# Mutating an antibody Fv against a SunI-like PH domain protein

The target is the sublancin immunity protein SunI-like PH domain-containing protein from Bacillaceae.

Target sequence: MFEVRVKHTGRTIKIRWQFFKVDIPAEDILDIYQDETYGGGPADAVRIGFPSATTDRIVMKTTKETYILFTTSPATILATLRK

Starting Fv, numbered sequentially along each chain: VH: QVQLQQSGPGLVKPSGTLSLTCAVSGASLSSLVYLSWVRQSPGRGLEWIGGIYRGGNAYYSPSLKSRVTMSVDQPKNQFSLHLTSVTAADTAVYYCARQFFRSLYWGQGTLVTVSS VL: DIQLTQSPSSLSVSVGDRVTITCRASQAINKYLAWYQQKPGKAPKLLLYATSLLQSGVPSRFSGSGSGTDFTLTISSLQPEDFATYYCQHTRGIRFFGGGTKVEIK

All structures and changes in binding are computational predictions, not measurements.

## 1. VL Y32F and R92G

With VL Y32F and R92G, predicted affinity decreases sharply from the starting design. VL Tyr32 (CDR-L1) originally hydrogen-bonds to the backbone of target Glu27 and packs against Leu30 and Thr63, while VL Arg92 (CDR-L3) bonds to the target backbone at Glu27 and Ile29. The variant has no reliable pose, plausibly because both side-chain hydrogen-bond donors are gone.

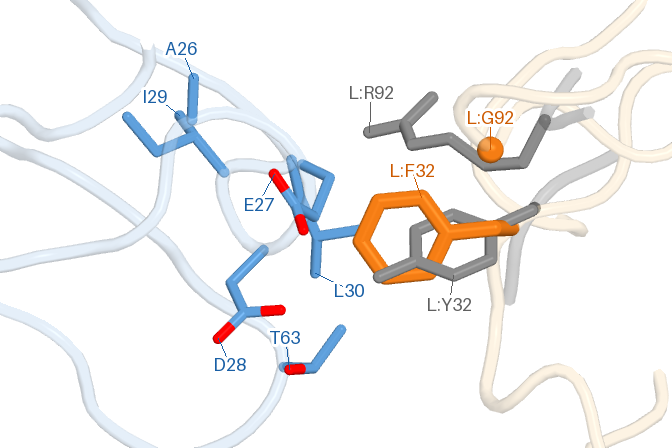
VL Y32F and R92G near target Glu27, Ile29, Leu30 and Thr63, with old side chains gray, new ones orange and target residues blue. Throughout, dashed lines are the polar contacts of just the one model drawn; the text counts only contacts that most of the models share.

## 2. VH S30H

VH S30H is far inferior by the score. VH Ser30 (CDR-H1) lies against target Arg82 and Lys83 and hydrogen-bonds to the Lys83 backbone. With histidine, the complex cannot be modelled with confidence, suggesting that a ring fits poorly here. The starting design stays.

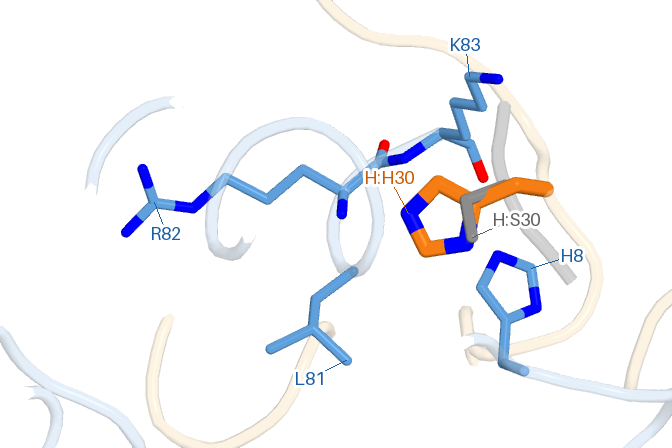
VH S30H near target Leu81, Arg82 and Lys83.

## 3. VH S30G and VL G93L

Combining VH S30G with VL G93L greatly increases predicted affinity. VH Gly30 only grazes target Arg82 and Lys83, but neighboring VH Ser31 gains a backbone-to-backbone hydrogen bond with Lys83. VL Leu93 (CDR-L3) packs against target Glu27, where glycine made no steady contact.

VH Leu32 and Tyr53 also reach target Ala26, although VL Arg92 loses its backbone bonds and VL Tyr32 leaves target Leu30. A closer approach of CDR-H1 or the new leucine contact could explain the gain. Both mutations are carried forward.

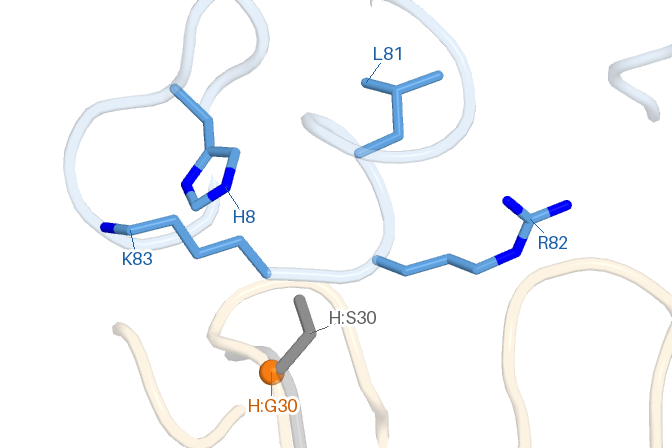
VH S30G beside target Arg82 and Lys83.

## 4. VH S31P

Predicted affinity decreases steeply with VH S31P. VH Ser31 (CDR-H1) hydrogen-bonds to target His8 and the backbones of Gly10 and Lys83. Proline merely rests against His8 and Gly10. It has neither a hydroxyl nor a backbone NH, which probably accounts for the lost bonds, and serine is retained.

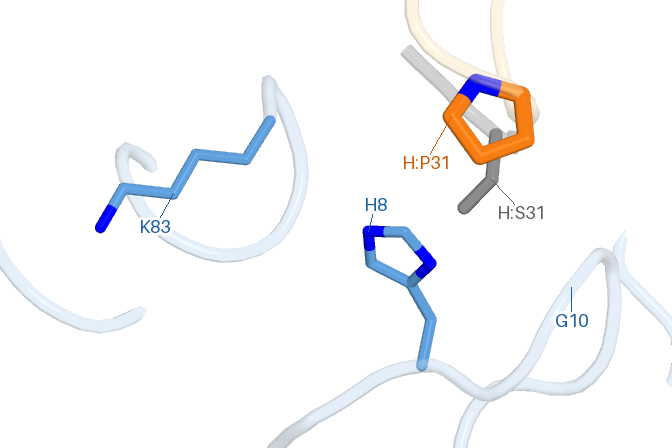
VH S31P with target His8, Gly10 and Lys83.

## 5. VH F100W, R102K and S103D

The CDR-H3 mutations VH F100W, R102K and S103D give a design that is superior by the score. VH Trp100 preserves phenylalanine's packing on target Leu81 and Arg82 and adds a hydrogen bond to the Leu81 backbone, which its indole NH can donate. VH Lys102 keeps arginine's salt bridge to target Asp31, gives up the packing there and bonds to the Ile32 backbone. VH position 103 has no stable target contact before or after.

Elsewhere, CDR-L1 gains packing on target Leu30 and Thr63, while hydrogen bonds to Glu27 and Asp28 are lost. The new CDR-H3 bonds may contribute, but no mutation is tested alone. All three enter the best design so far.

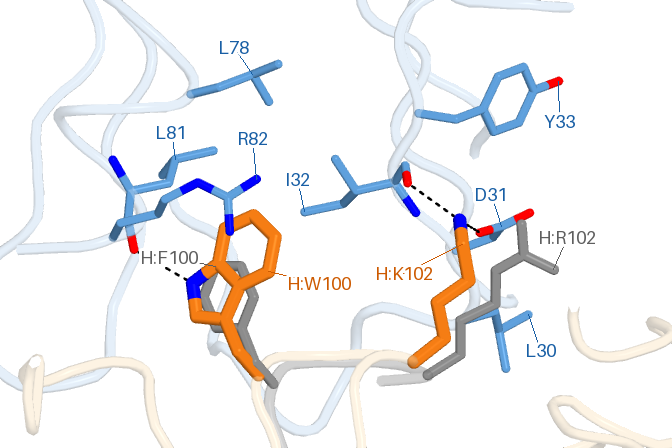
VH F100W and R102K near target Asp31, Ile32, Leu81 and Arg82.

## 6. VH S31D, Y53L and F101L

Together, VH S31D, Y53L and F101L are markedly inferior by the score. VH Asp31 loses serine's hydrogen bonds to target His8 and Gly10, though its backbone bonds to Arg11 and Lys83. VH Leu53 (CDR-H2) keeps only target Arg11 from tyrosine's contacts with Arg11, Ala26 and Glu27. VH Leu101 (CDR-H3) retains target Ile29 and Ile32 and adds Asp31, but misses Ile13 and Ala26, which phenylalanine reaches. Lost polar bonds and reduced aromatic packing may both matter, and the set is discarded.

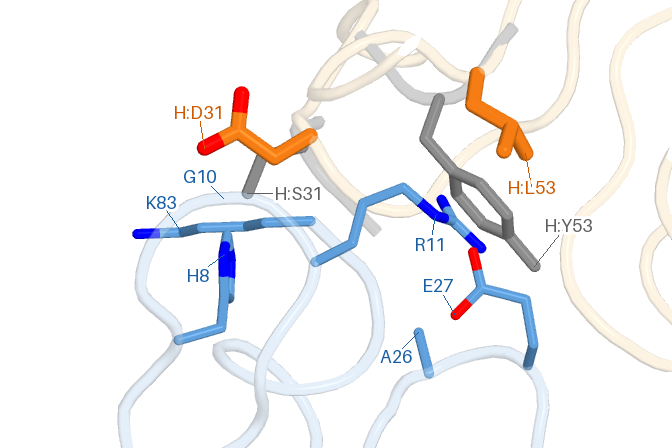
VH S31D and Y53L near target His8, Gly10, Arg11, Ala26 and Glu27.

## 7. VH S31T and G56N

VH S31T with G56N causes a large decrease in predicted affinity. VH Thr31 keeps the hydrogen bonds to target His8 and Lys83 but not Gly10. VH Asn56 (CDR-H2), like glycine, only brushes target Arg11. Farther away, VH Lys102 loses its bond to target Ile32. These modest changes do not clearly explain so large a drop. Neither mutation is kept.

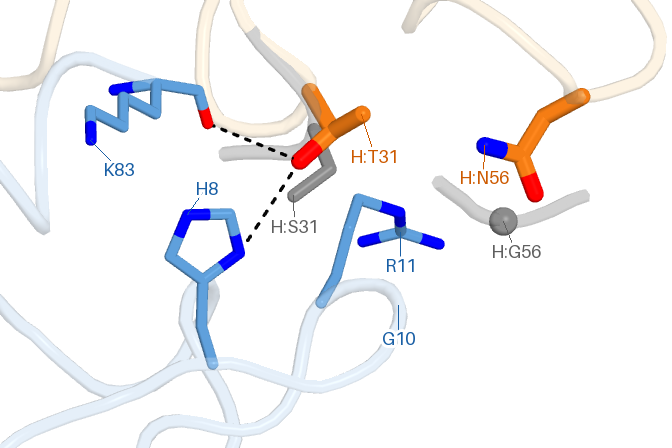
VH S31T and G56N near target His8, Gly10, Arg11 and Lys83.

## 8. VL Y32K

On its own, VL Y32K increases predicted affinity. In the best design so far, VL Tyr32 hydrogen-bonds to the backbone of target Asp28 and packs on Asp28, Leu30 and Thr63. Lysine keeps the Leu30 contact and bonds instead to the backbones of Glu27 and Ile29. Its flexible, positively charged side chain probably suits the carbonyls of this acidic stretch.

VH Tyr59 also gains a hydrogen bond to target Arg11, whereas the VH Ser31 bond to target Gly10 and packing on target Ala26 are lost. VL Lys32 is carried forward.

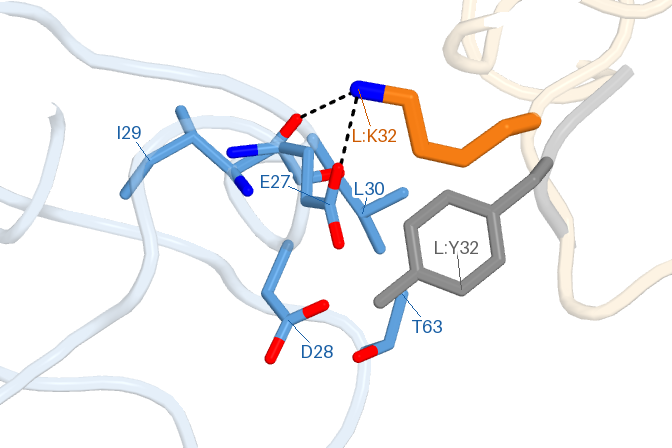
VL Y32K beside target Glu27, Asp28, Ile29 and Leu30.

## 9. VH Y53W, VH Y59T and VL K31V

The variant carrying VH Y53W, VH Y59T and VL K31V is far inferior by the score. VH Trp53 packs on target Arg11 as tyrosine does, but the shorter VH Thr59 (CDR-H2) loses the hydrogen bond to it. VL Val31 (CDR-L1) gives up lysine's packing on target Leu30 and scarcely reaches Thr63. The salt bridge from VH Lys102 to target Asp31 also disappears. These losses may add up, and the best design so far is unchanged.

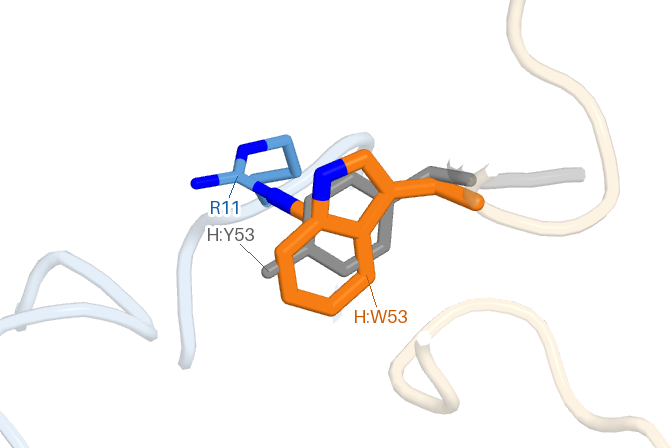
VH Y53W next to target Arg11.

## 10. VH L32K, VL L53T and VL R92K

Predicted affinity decreases greatly with VH L32K, VL L53T and VL R92K. Beforehand, VH Leu32 (CDR-H1) packs among target His8, Arg11 and Leu81, VL Leu53 (CDR-L2) rests on target Asp31, and VL Arg92 forms salt bridges with target Glu27 and Asp28. No dependable pose emerges afterward. Replacing a packed leucine with a charge beside target Arg11 is one possible cause. All three mutations are dropped.

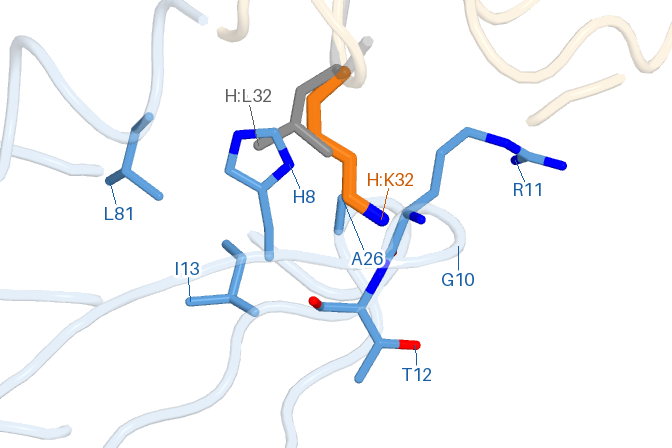
VH L32K, overlaid on the earlier design's pose, near target His8, Arg11 and Leu81.

## 11. VH K102V

VH K102V alone is strongly inferior by the score. Valine touches target Asp31 but makes neither lysine's salt bridge to it nor the hydrogen bond to the Ile32 backbone. Nonpolar contact appears to be a poor substitute for charge pairing here, so lysine stays.

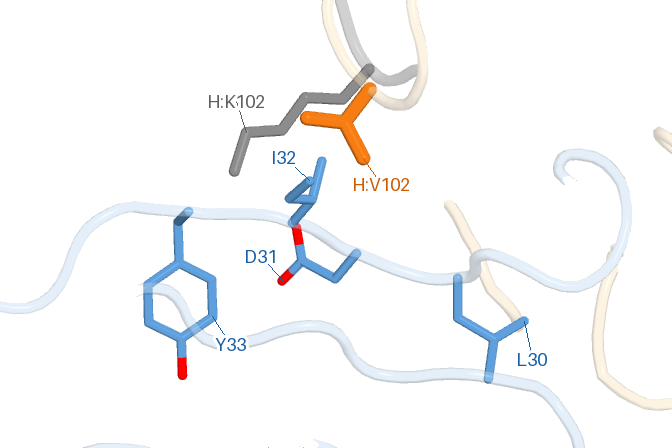
VH K102V near target Asp31 and Ile32.

## 12. VH F101V, VH D103S and VL N30I

A large decrease in predicted affinity follows VH F101V, VH D103S and VL N30I. In the best design so far, VH Phe101 covers target Ile29 and Ile32, VL Asn30 (CDR-L1) lies against target Thr63, and VH Asp103 has no steady contact. The variant's pose is too uncertain to interpret. Valine may be too small for the isoleucine patch, although the other mutations could contribute. None is retained.

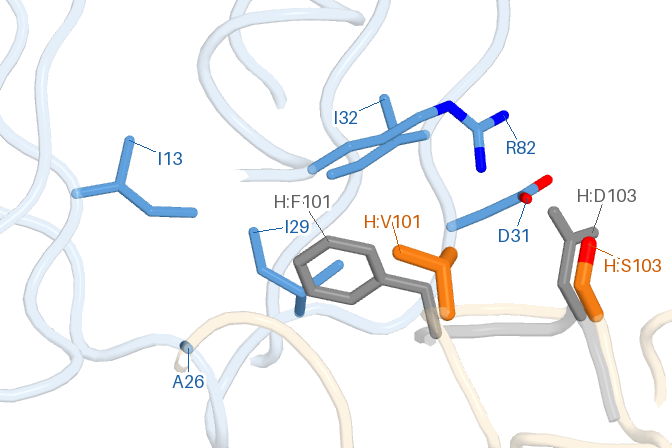
VH F101V and D103S, placed on the earlier design's pose, with target Ile29, Asp31, Ile32 and Arg82.

## 13. VH W100N

The single mutation VH W100N sharply decreases predicted affinity. Tryptophan packs on target Leu81 and Arg82 and bonds to the Leu81 backbone, whereas asparagine yields no trustworthy pose. Asparagine can also donate a hydrogen bond, so the missing feature is probably the broad aromatic face shared by tryptophan and the original phenylalanine. VH Trp100 remains.

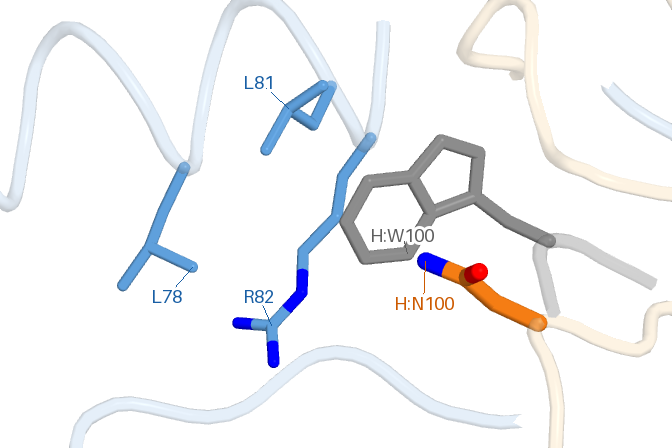
VH W100N near target Leu78, Leu81 and Arg82.

## 14. VH G30F, VL N30T and VL L93I

By the score, VH G30F with VL N30T and L93I is much inferior. VH Phe30 packs on target Arg82 and Lys83, which glycine only skims, but VH Leu32 loses its packing on target Leu81 and VH Trp100 its bond to that residue. VL Thr30 loses the target Thr63 contact, and VL Ile93 makes little of leucine's contact with target Glu27. As with histidine in trial 2, a ring at VH position 30 may disturb its neighbors, though it is not isolated here. The set is discarded.

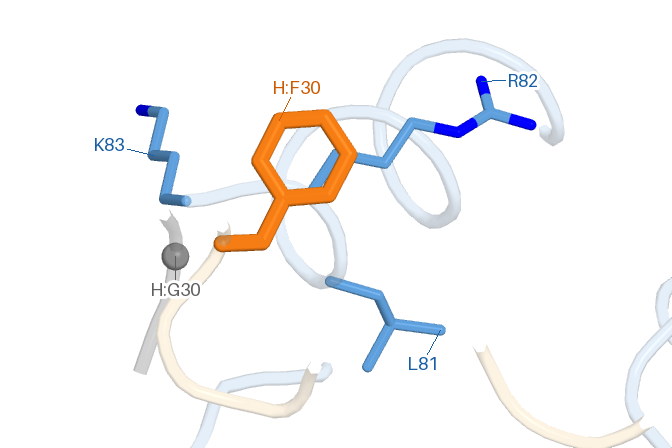
VH G30F beside target Leu81, Arg82 and Lys83.

## 15. VH K102N

With VH K102N, predicted affinity decreases substantially. Asparagine hardly contacts target Asp31, and both the salt bridge and the bond to the Ile32 backbone vanish. Taken with the valine result, this suggests that polarity is not enough without length and positive charge. Lysine is kept.

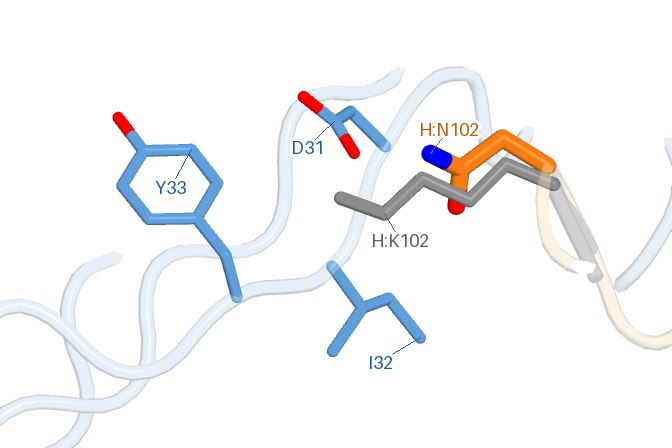
VH K102N with target Asp31, Ile32 and Tyr33.

## 16. VH Y53W, VH F101I and VL R92H

VH Y53W, VH F101I and VL R92H together are inferior by the score. VH Trp53 adds target Glu27 to the Arg11 contact, and VH Ile101 adds target Asp31 to Ile29 and Ile32. VL His92 still packs on target Glu27 but lacks arginine's salt bridges to Glu27 and Asp28. VH Lys102 also loses its salt bridge, and VH Trp100 its packing on target Leu81 and Arg82. The new contacts apparently fail to compensate, so the best design so far stands.

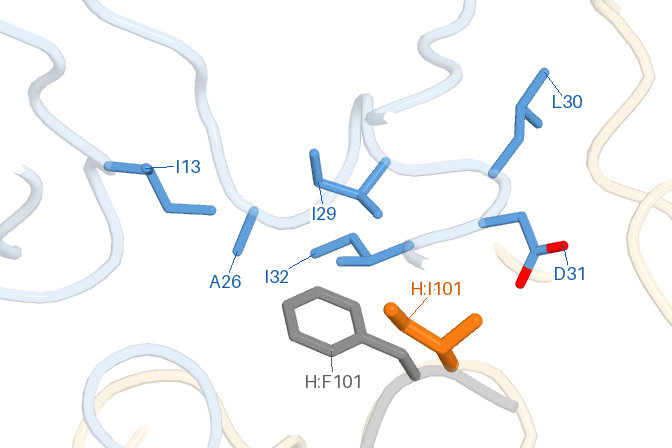
VH F101I near target Ile29, Asp31 and Ile32.

## 17. VH R54P and VL A50R

Pairing VH R54P with VL A50R decreases predicted affinity by a wide margin. VH Arg54 (CDR-H2) has only marginal contact with target Lys83, while VL Ala50 (CDR-L2) packs against target Leu30. The variant cannot be placed with confidence. Arginine may crowd the Leu30 surface, or proline may distort CDR-H2. Neither is carried forward.

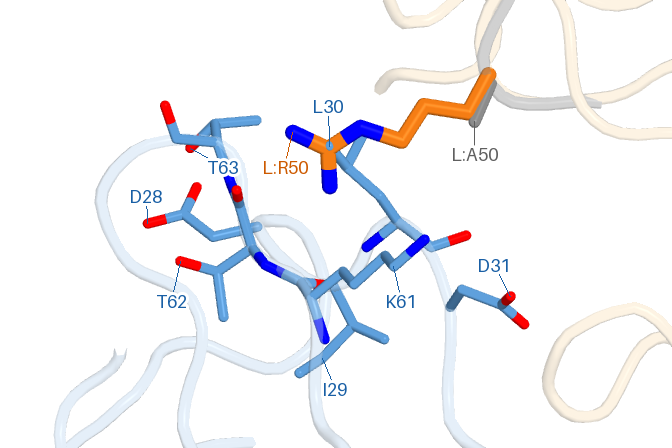
VL A50R, superimposed on the earlier design's pose, near target Leu30, Asp31 and Thr63.

## 18. VH L32Q and W100I

The combination of VH L32Q and W100I is far inferior by the score. VH Leu32 and Trp100 both pack on target Leu81, the former also touching His8 and Arg11 and the latter Arg82. No convincing pose remains after the mutations. Making one side chain polar and shrinking the other probably weakens this shared hydrophobic contact, and both are dropped.

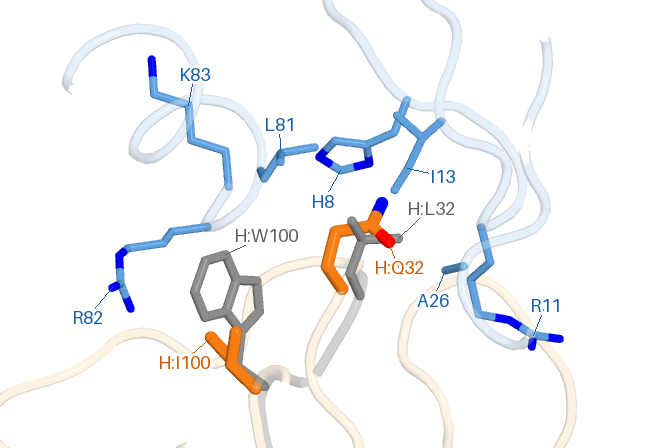
VH L32Q and W100I, shown on the earlier design's pose, near target His8, Arg11, Leu81 and Arg82.

## Overall best design

The best design comes from trial 8 and carries VH S30G, F100W, R102K and S103D with VL Y32K and G93L. It is far superior to the start by the score, and its interface is predicted with confidence.

Final Fv: VH: QVQLQQSGPGLVKPSGTLSLTCAVSGASLGSLVYLSWVRQSPGRGLEWIGGIYRGGNAYYSPSLKSRVTMSVDQPKNQFSLHLTSVTAADTAVYYCARQWFKDLYWGQGTLVTVSS VL: DIQLTQSPSSLSVSVGDRVTITCRASQAINKKLAWYQQKPGKAPKLLLYATSLLQSGVPSRFSGSGSGTDFTLTISSLQPEDFATYYCQHTRLIRFFGGGTKVEIK

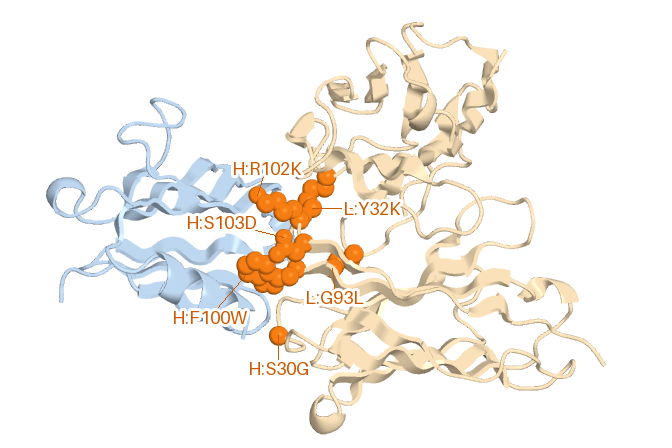
The final complex, with the target pale blue, the binder pale orange and side chains that differ from the start as orange spheres.

## What the predictions favor

The predictions favor positively charged side chains along target Glu27 to Ile32. VH Lys102 pairs with target Asp31, VL Lys32 bonds to the target backbone at Glu27 and Ile29, and VL Arg92 pairs with target Glu27 and Asp28. Single mutations support the two lysines, while the evidence for arginine comes from combinations.

Hydrophobic packing complements these charges. The preferred design places a large aromatic, VH Trp100, on target Leu81 and Arg82, with VH Leu32 alongside and VH Phe101 on target Ile29 and Ile32. Small VL Ala50 meets target Leu30, and VL Leu93 rests on target Glu27. Around the edges, VH Tyr53 and Tyr59 engage target Arg11, and VL Tyr49 hydrogen-bonds to target Asp31.

CDR-H1 fares best with small residues, glycine at VH 30 and serine at VH 31, where hydrogen bonds reach target His8 and Lys83. The clearest things to avoid are a bulky ring at VH 30, proline at VH 31, a small polar residue at VH 100 and a short, uncharged side chain at VH 102.